Redesigning a minibinder against THEM4

The target was acyl-coenzyme A thioesterase THEM4.

Target sequence: MGFMDYEDDQMCFVCGKQNADGLHLHFEMIGDDRIRTEFTPPKRFQGWKDILHGGIIATILDEVMVNGAYLRNIHAVTTKLEMRLRRPAAIGARLIFYGQIIKQDTRTVTTKAWAEQEDGTIVAEATGLLMKV

Starting minibinder: MKKVRAKIIYKEDGKEKEETIIRPAKYPNLALNMIDSMDIVQDFLKKWKGDGEVLVSIEVIDD

Predicted structure:
Amino acid sequence: MGFMDYEDDQMCFVCGKQNADGLHLHFEMIGDDRIRTEFTPPKRFQGWKDILHGGIIATILDEVMVNGAYLRNIHAVTTKLEMRLRRPAAIGARLIFYGQIIKQDTRTVTTKAWAEQEDGTIVAEATGLLMKV
Amino acid sequence: MKKVRAKIIYKEDGKEKEETIIRPAKYPNLALNMIDSMDIVQDFLKKWKGDGEVLVSIEVIDD
Repeated sequence: MGFMDYEDDQMCFVCGKQNADGLHLHFEMIGDDRIRTEFTPPKRFQGWKDILHGGIIATILDEVMVNGAYLRNIHAVTTKLEMRLRRPAAIGARLIFYGQIIKQDTRTVTTKAWAEQEDGTIVAEATGLLMKV
Repeated sequence: MKKVRAKIIYKEDGKEKEETIIRPAKYPNLALNMIDSMDIVQDFLKKWKGDGEVLVSIEVIDD
């Protein structure tokens, strides 16, 4: 799911159904303010041998933040992403990504996102500044 | 003209290092610009063995 104000041709890298090279992730709402998705990295998305490419992590973190806003009927684009990579994420190891709105102003949404291993260990976290459109 | 500024803070031999790259924004979507910009971040991540955290900041800026 991406922003719907423009040409949504289902080619979003994270959730677009028409993007054959995409991740095709499914997002679910947890309560009123949190979004969740799962991702088990296949080998083709490695950076360093058997380690998930950091750019893929950043992309999913960005998408959970944007999708979290979208499911609350807030259409916004990310203008700043700060990410902390705490530990490597292994190819083949299931990850759980969360996104959550921290606050809203007239023009912006401040969000956070993070990725956990199955045991709850945080491998990455991020904050984002989204600009409403 | 929009640009993307990527900053990476990491450790090498116990010392903190910082790299900054600025490139034209090719896409309206930040994630696509981040993927397009990540080759330099990837070079540094190849050295990272989990020794300390890596901080990545990516921001769309005006020219």

All structures and binding effects described here are computed predictions, not measurements.

Round 1 made L30S, Q42T and V54Y in the starting design, the first parent. The binder's helical L30 and Q42 had grazed the target's T78 and H53, while V54, on the binder's third strand, lay against target L85 and shared a backbone hydrogen bond with it. Predicted binding was weaker. The variant could not be placed reliably, so its contacts and the substitution responsible were unknown.

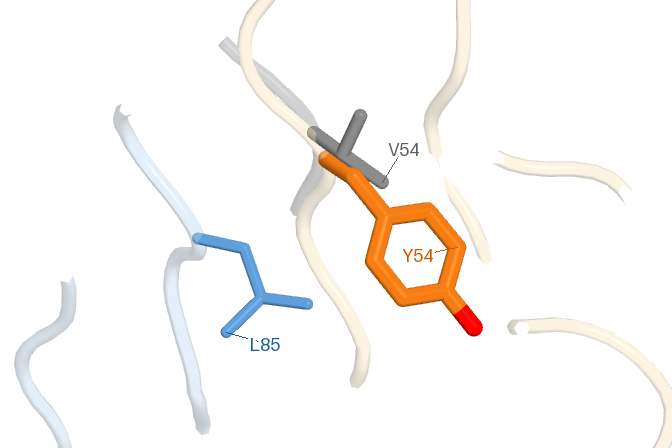
V54Y beside target L85, with the old side chain in gray, the new one in orange and target residues in blue. Each close-up shows one of several predicted models, with close polar atoms joined by dashes; the text follows the consensus of the predictions, so the two can differ.

Round 2 paired K46S with V56K. Helix residue K46 had brushed the target's W48, and strand residue V56 had met target M83 through both a backbone hydrogen bond and close packing. This was a far poorer predicted binder, with no dependable pose. Valine favors strands and suits a methionine neighbor, so a charged lysine there may have been costly.

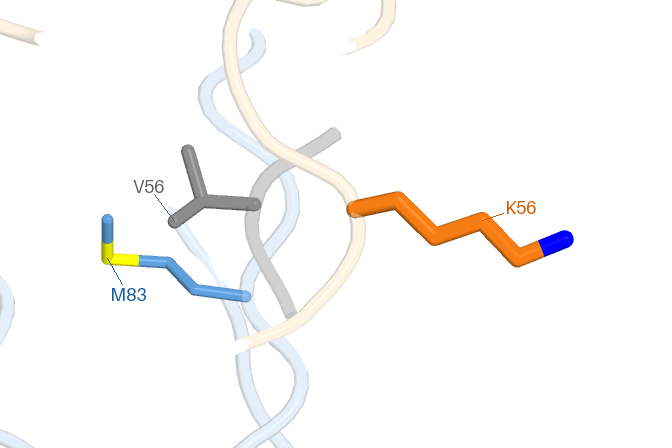
V56K near target M83, with the variant laid onto the earlier design's pose.

In round 3 came L30Q, V54F and S57F. Besides the contacts of L30 with target T78 and V54 with target L85, this involved S57, which had lightly touched the target strand from K80 to E82. Predicted binding was much weaker. The pose was too uncertain to show whether the aromatic rings or the polar glutamine were at fault.

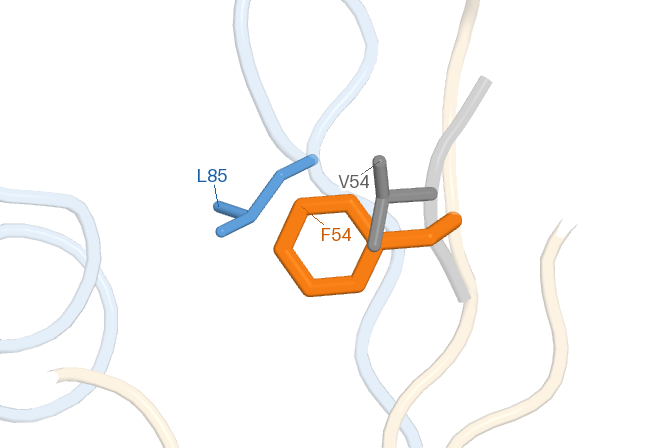
V54F and the target's L85.

Round 4 combined A31L, K46M and E53F. A31 had no lasting target contact and K46 only skimmed target W48, but loop residue E53 had formed salt bridges with the target's R84 and R86. The result was a poorer predicted binder whose position was unresolved. Phenylalanine cannot balance the arginines' charge, a plausible cause.

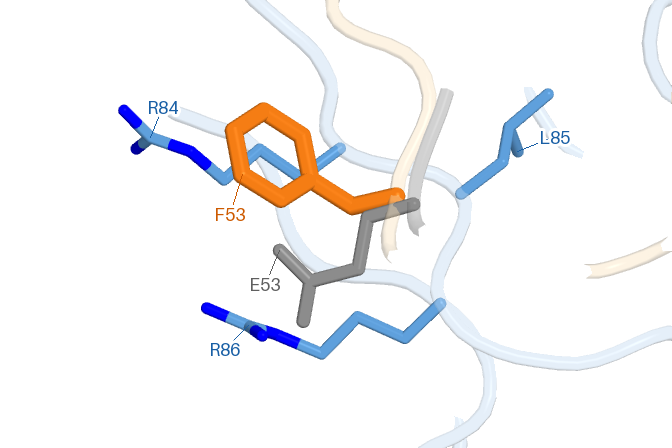
E53F with target R84, L85 and R86.

Round 5 tried K46I, G50D and V54T. K46 and loop residue G50 had been in glancing contact with target W48 and P88, and V54 had rested on target L85. Predicted binding weakened, and no reliable pose emerged. Threonine's hydroxyl might suit a leucine neighbor poorly, or the loop might have needed glycine's flexibility.

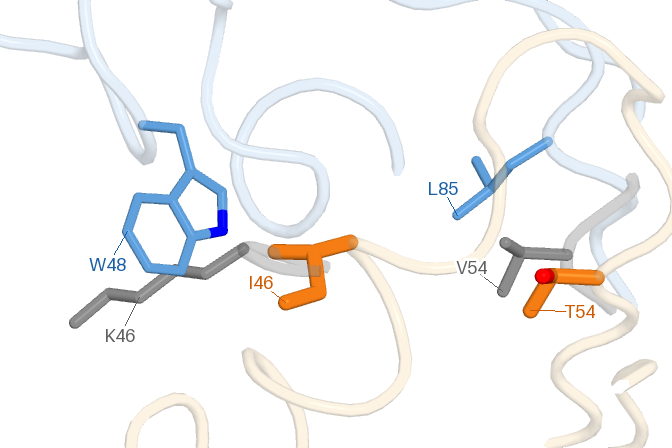
V54T and K46I, shown with target W48 and L85.

E53L and E59N made up round 6. Both replaced glutamates facing basic target residues: E53 had paired with R84 and R86, and E59 had lain against K80. The variant was a much poorer predicted binder and could not be positioned with confidence. Removing negative charge opposite a positive stretch of the target was a likely reason.

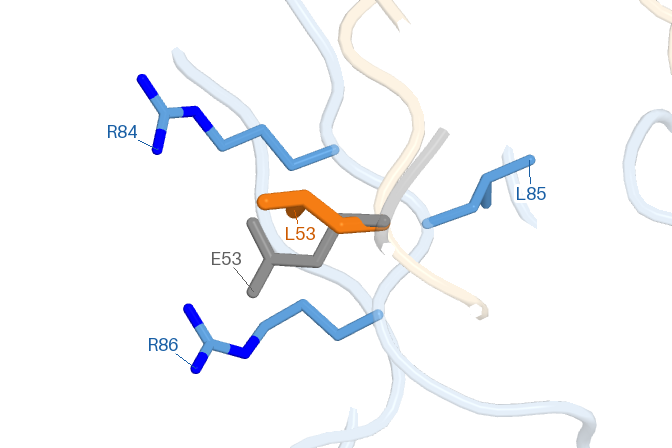
E53L alongside the target's R84, L85 and R86.

Round 7 brought E53I and V56H, at the binder residues that had engaged the target's two arginines and its M83. Predicted binding was weaker, again without a trustworthy pose. Each hydrophobic replacement of E53 had now accompanied a loss, consistent with useful salt bridges, although none had been tested alone.

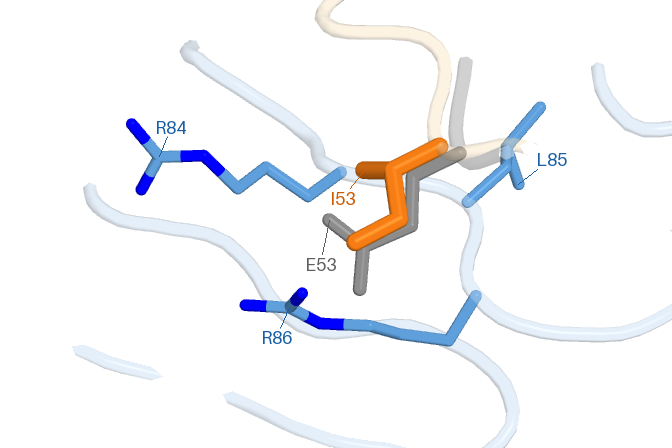
E53I facing target R84, L85 and R86.

Round 8 introduced K46L, V54W and S57R. K46 had touched target W48 only lightly, as S57 had target K80 to E82, while V54 had sat against target L85. Predicted binding fell sharply. With the pose uncertain, the cause stayed open, though tryptophan is a very large replacement for valine and arginine added positive charge near target K80.

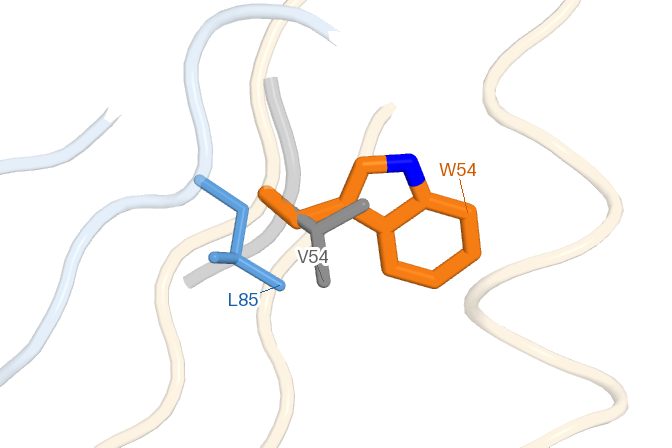
V54W next to target L85.

Round 9 joined W48M, V54Y and S57K. The binder's own W48, in the loop after the helix, had covered target L85, R87 and P88. V54 had adjoined L85, and S57 had skimmed K80 to E82. Predicted binding was about the same, and the parent stayed.

The pose shifted. Binder M48 made no lasting contact, Y54 kept only the backbone hydrogen bond to target L85, and K57 reached the oppositely charged target E82. Binder N29 now touched target T59 and D62 and hydrogen-bonded to the T59 backbone. These gains may have offset the lost tryptophan contacts, and a large ring at position 54 was evidently tolerable in some settings.

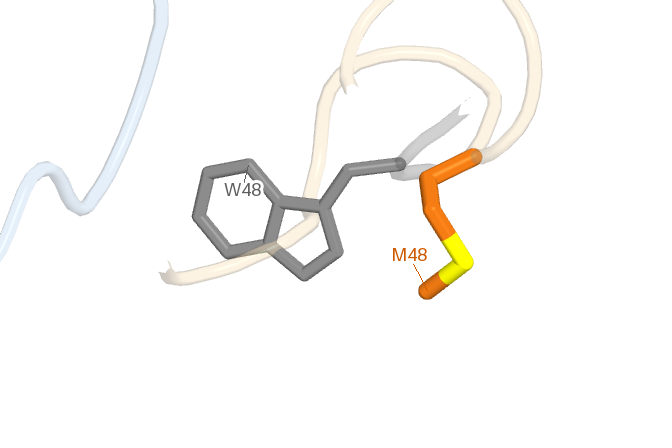
W48M, with the old binder laid onto the new pose and no target residue close enough to draw.

Round 10 tested D13N and Q42F. Loop residue D13 had no regular target partner, and Q42 had just reached target H53. This was a comparable predicted binder, so the parent was kept. N13 stayed off the interface, while F42 settled against target H53 and G55. A flat ring can lie well over a glycine, but the added contact brought no clear benefit here.

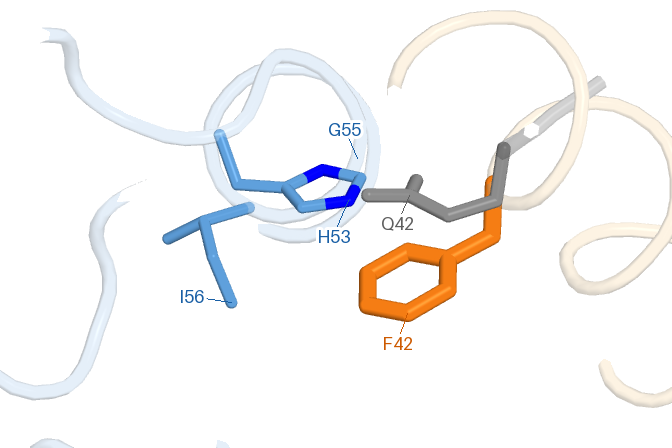
Q42F with target H53, G55 and I56, the old binder laid onto the new pose.

Round 11 made K46N, I58Q and V60H. K46 had grazed target W48, and strand residues I58 and V60 had formed backbone hydrogen bonds with target L81 and T79. Predicted binding was weaker and the placement unreliable. Those bonds need no particular side chain, but losing beta-branched residues may have made the strand less inclined to hold its pairing shape.

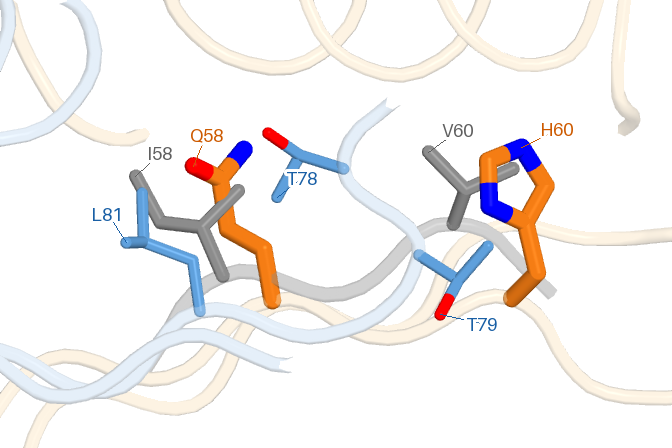
I58Q and V60H near target T78, T79 and L81.

In round 12 the substitutions were N29A, M34L and L55H. N29 had no lasting target contact, helix residue M34 had leaned on target L81, and strand residue L55 on target R84. Predicted binding was essentially unchanged, and the parent remained. A29 brushed target Y6, L34 brushed target D62, and H55 still met R84. The binder's W48 lost target L85 and R87, so, as in round 9, that packing did not appear indispensable.

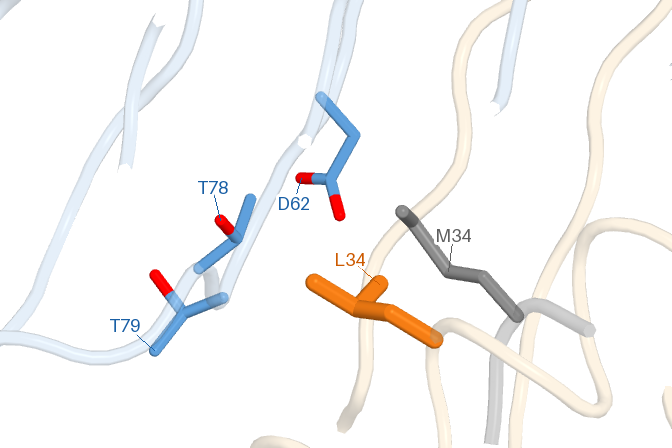
M34L with target D62, T78 and T79, the old binder laid onto the new pose.

Round 13 combined N29G, L32S and Q42F. Neither N29, just ahead of the helix, nor L32 within it had held a target contact, and Q42 had skimmed target H53. The variant was a better predicted binder and became the parent.

F42 again lay on target H53 and G55, G29 grazed target V77, and S32 made no lasting contact. Binder P28 gained target Y6 and L30 gained target K80 and L81, while L55 left target R84. Since Q42F had brought no clear gain in round 10, the other substitutions probably mattered, perhaps by letting the start of the helix settle differently.

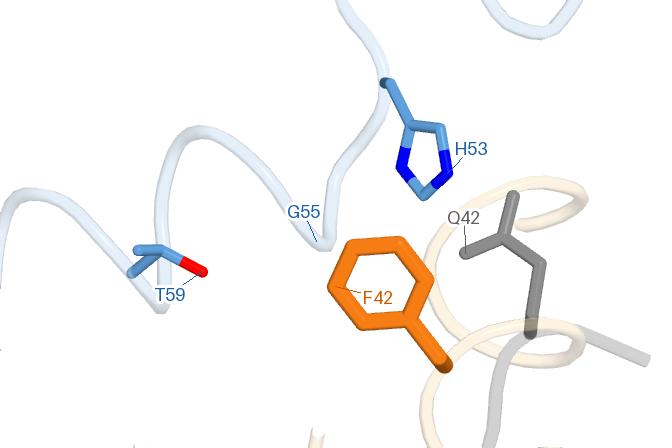
Q42F with target H53, G55 and T59, the old binder laid onto the new pose.

Round 14 applied S37A, D39Q and F44R to this parent, all at helix positions without sustained target contact. Predicted binding was stronger, and all three were carried forward. The new side chains also stayed clear of the target. Elsewhere, binder M34 gained target T78 and T79 and E53 gained packing with target R84, while P28 lost target Y6 and L30 lost target T78 and K80. Alanine, glutamine and arginine all favor helices, so the benefit may have come through the binder's fold.

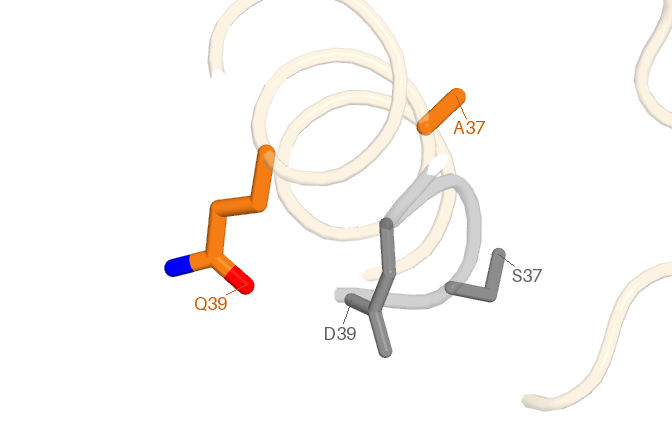
S37A and D39Q, with the old binder laid onto the new pose and no target residue near enough to draw.

Round 15 tried M38L, D43E and V60E. In the helix, M38 had rested against target L81 and D43 had no regular partner, while V60 had hydrogen-bonded to the backbone of target T79. This was a poorer predicted binder, and the parent stood.

L38 and E43 made no lasting contact. E60 kept the backbone bond and added packing with T79. Binder L30 gained packing and a backbone hydrogen bond with target T78, but M34 lost T78 and T79. The new contacts apparently did not make up for those lost by the methionines, whose flexible chains may fit this surface well.

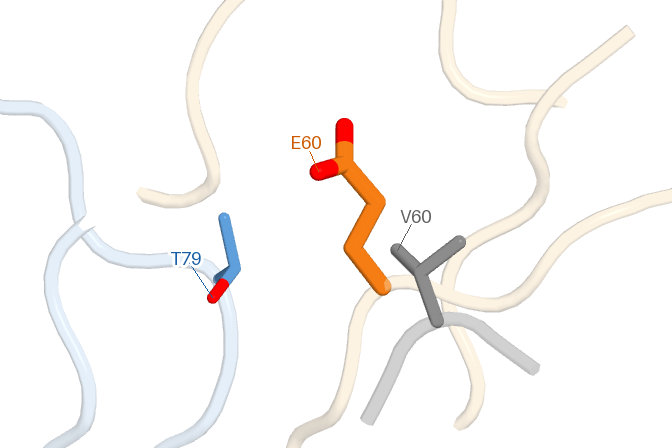
V60E beside target T79.

Round 16 made I35D, K47G and G52A. Helix residue I35 had no persistent target contact, K47 at the helix's end had a backbone hydrogen bond to the target's W48, and loop residue G52 had grazed target L85. Predicted binding strengthened, making this the new parent. D35 stayed off the target, and G47 and A52 lightly touched target W48 and L85, respectively. Binder F42 extended to target I56, while V54 lost its packing on L85. Glycine often ends helices comfortably and may have eased the turn, but the contacts did not single out a cause.

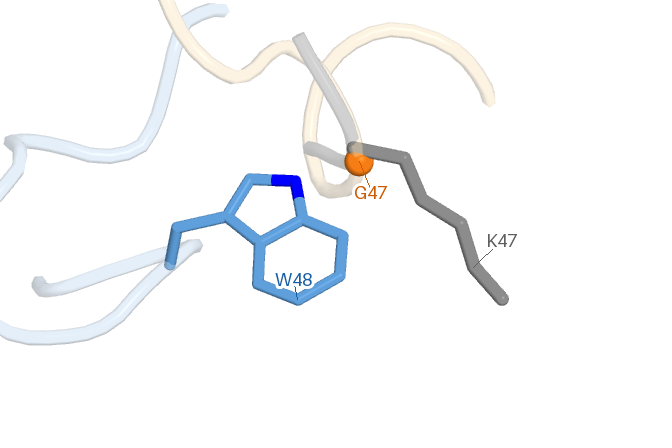
K47G and the target's W48.

Round 17 paired V4I, in the binder's first strand, with D13N. Neither old residue had a lasting target contact. The variant was a better predicted binder, and both substitutions were kept. The new residues also lay off the interface, so contacts did not explain the gain. D13N had been part of a neutral pair in round 10, which hinted at V4I or the changed background without settling the matter.

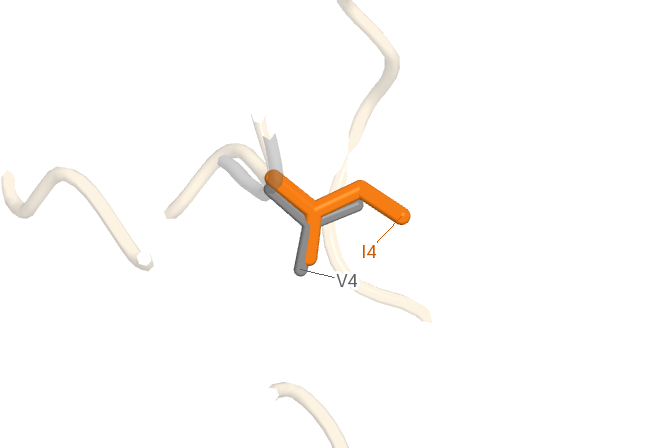
V4I, with no target residue close enough to draw.

The best design came from round 17 and carried V4I, D13N, N29G, L32S, I35D, S37A, D39Q, Q42F, F44R, K47G and G52A. It was a far better predicted binder than the start, with a confidently modelled interface.

Final sequence: MKKIRAKIIYKENGKEKEETIIRPAKYPGLASNMDDAMQIVFDRLKGWKGDAEVLVSIEVIDD

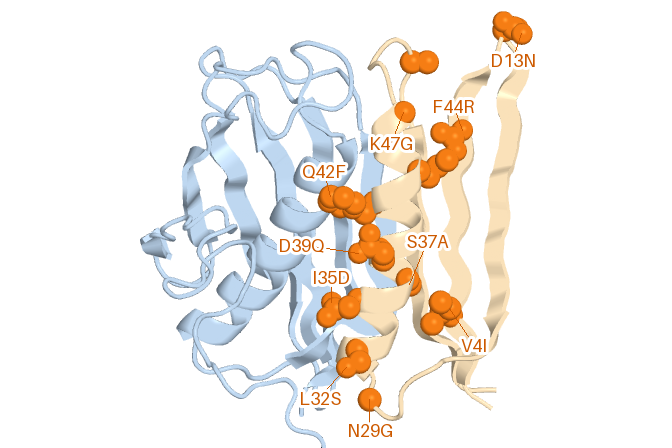
The whole final complex, with the target in pale blue, the binder in pale orange and side chains that differ from the start as orange spheres.

For THEM4, the predictions favored a binder strand paired with the target's own. Binder V54, V56, I58 and V60 made backbone hydrogen bonds to target L85, M83, L81 and T79, and beta-branched hydrophobic residues were the safest choice there. Glutamate suited binder position 53, bridging target R84 and R86, and E59 lay against target K80.

Along the binder's helix, the predictions favored a hydrophobic face: L30 and A31 by target V77, M34 on T78 and T79, M38 on A58 and D62, an aromatic F42 over H53, G55 and I56, and L45 on G54, G55 and L85. Binder G47 hydrogen-bonded through its backbone to target W48 in the final model. The binder's own W48 covered target L85 to P88, though it seemed replaceable.

The predictions argued against hydrophobic replacements for E53, polar or charged residues at binder positions 56, 58 and 60, and most changes to V54. Every variant that altered binder K46, which ended up against target H53, also fared worse. Because substitutions always came in groups, these cautions remained inferences. Positions away from the interface deserved attention too, since they featured in every predicted gain.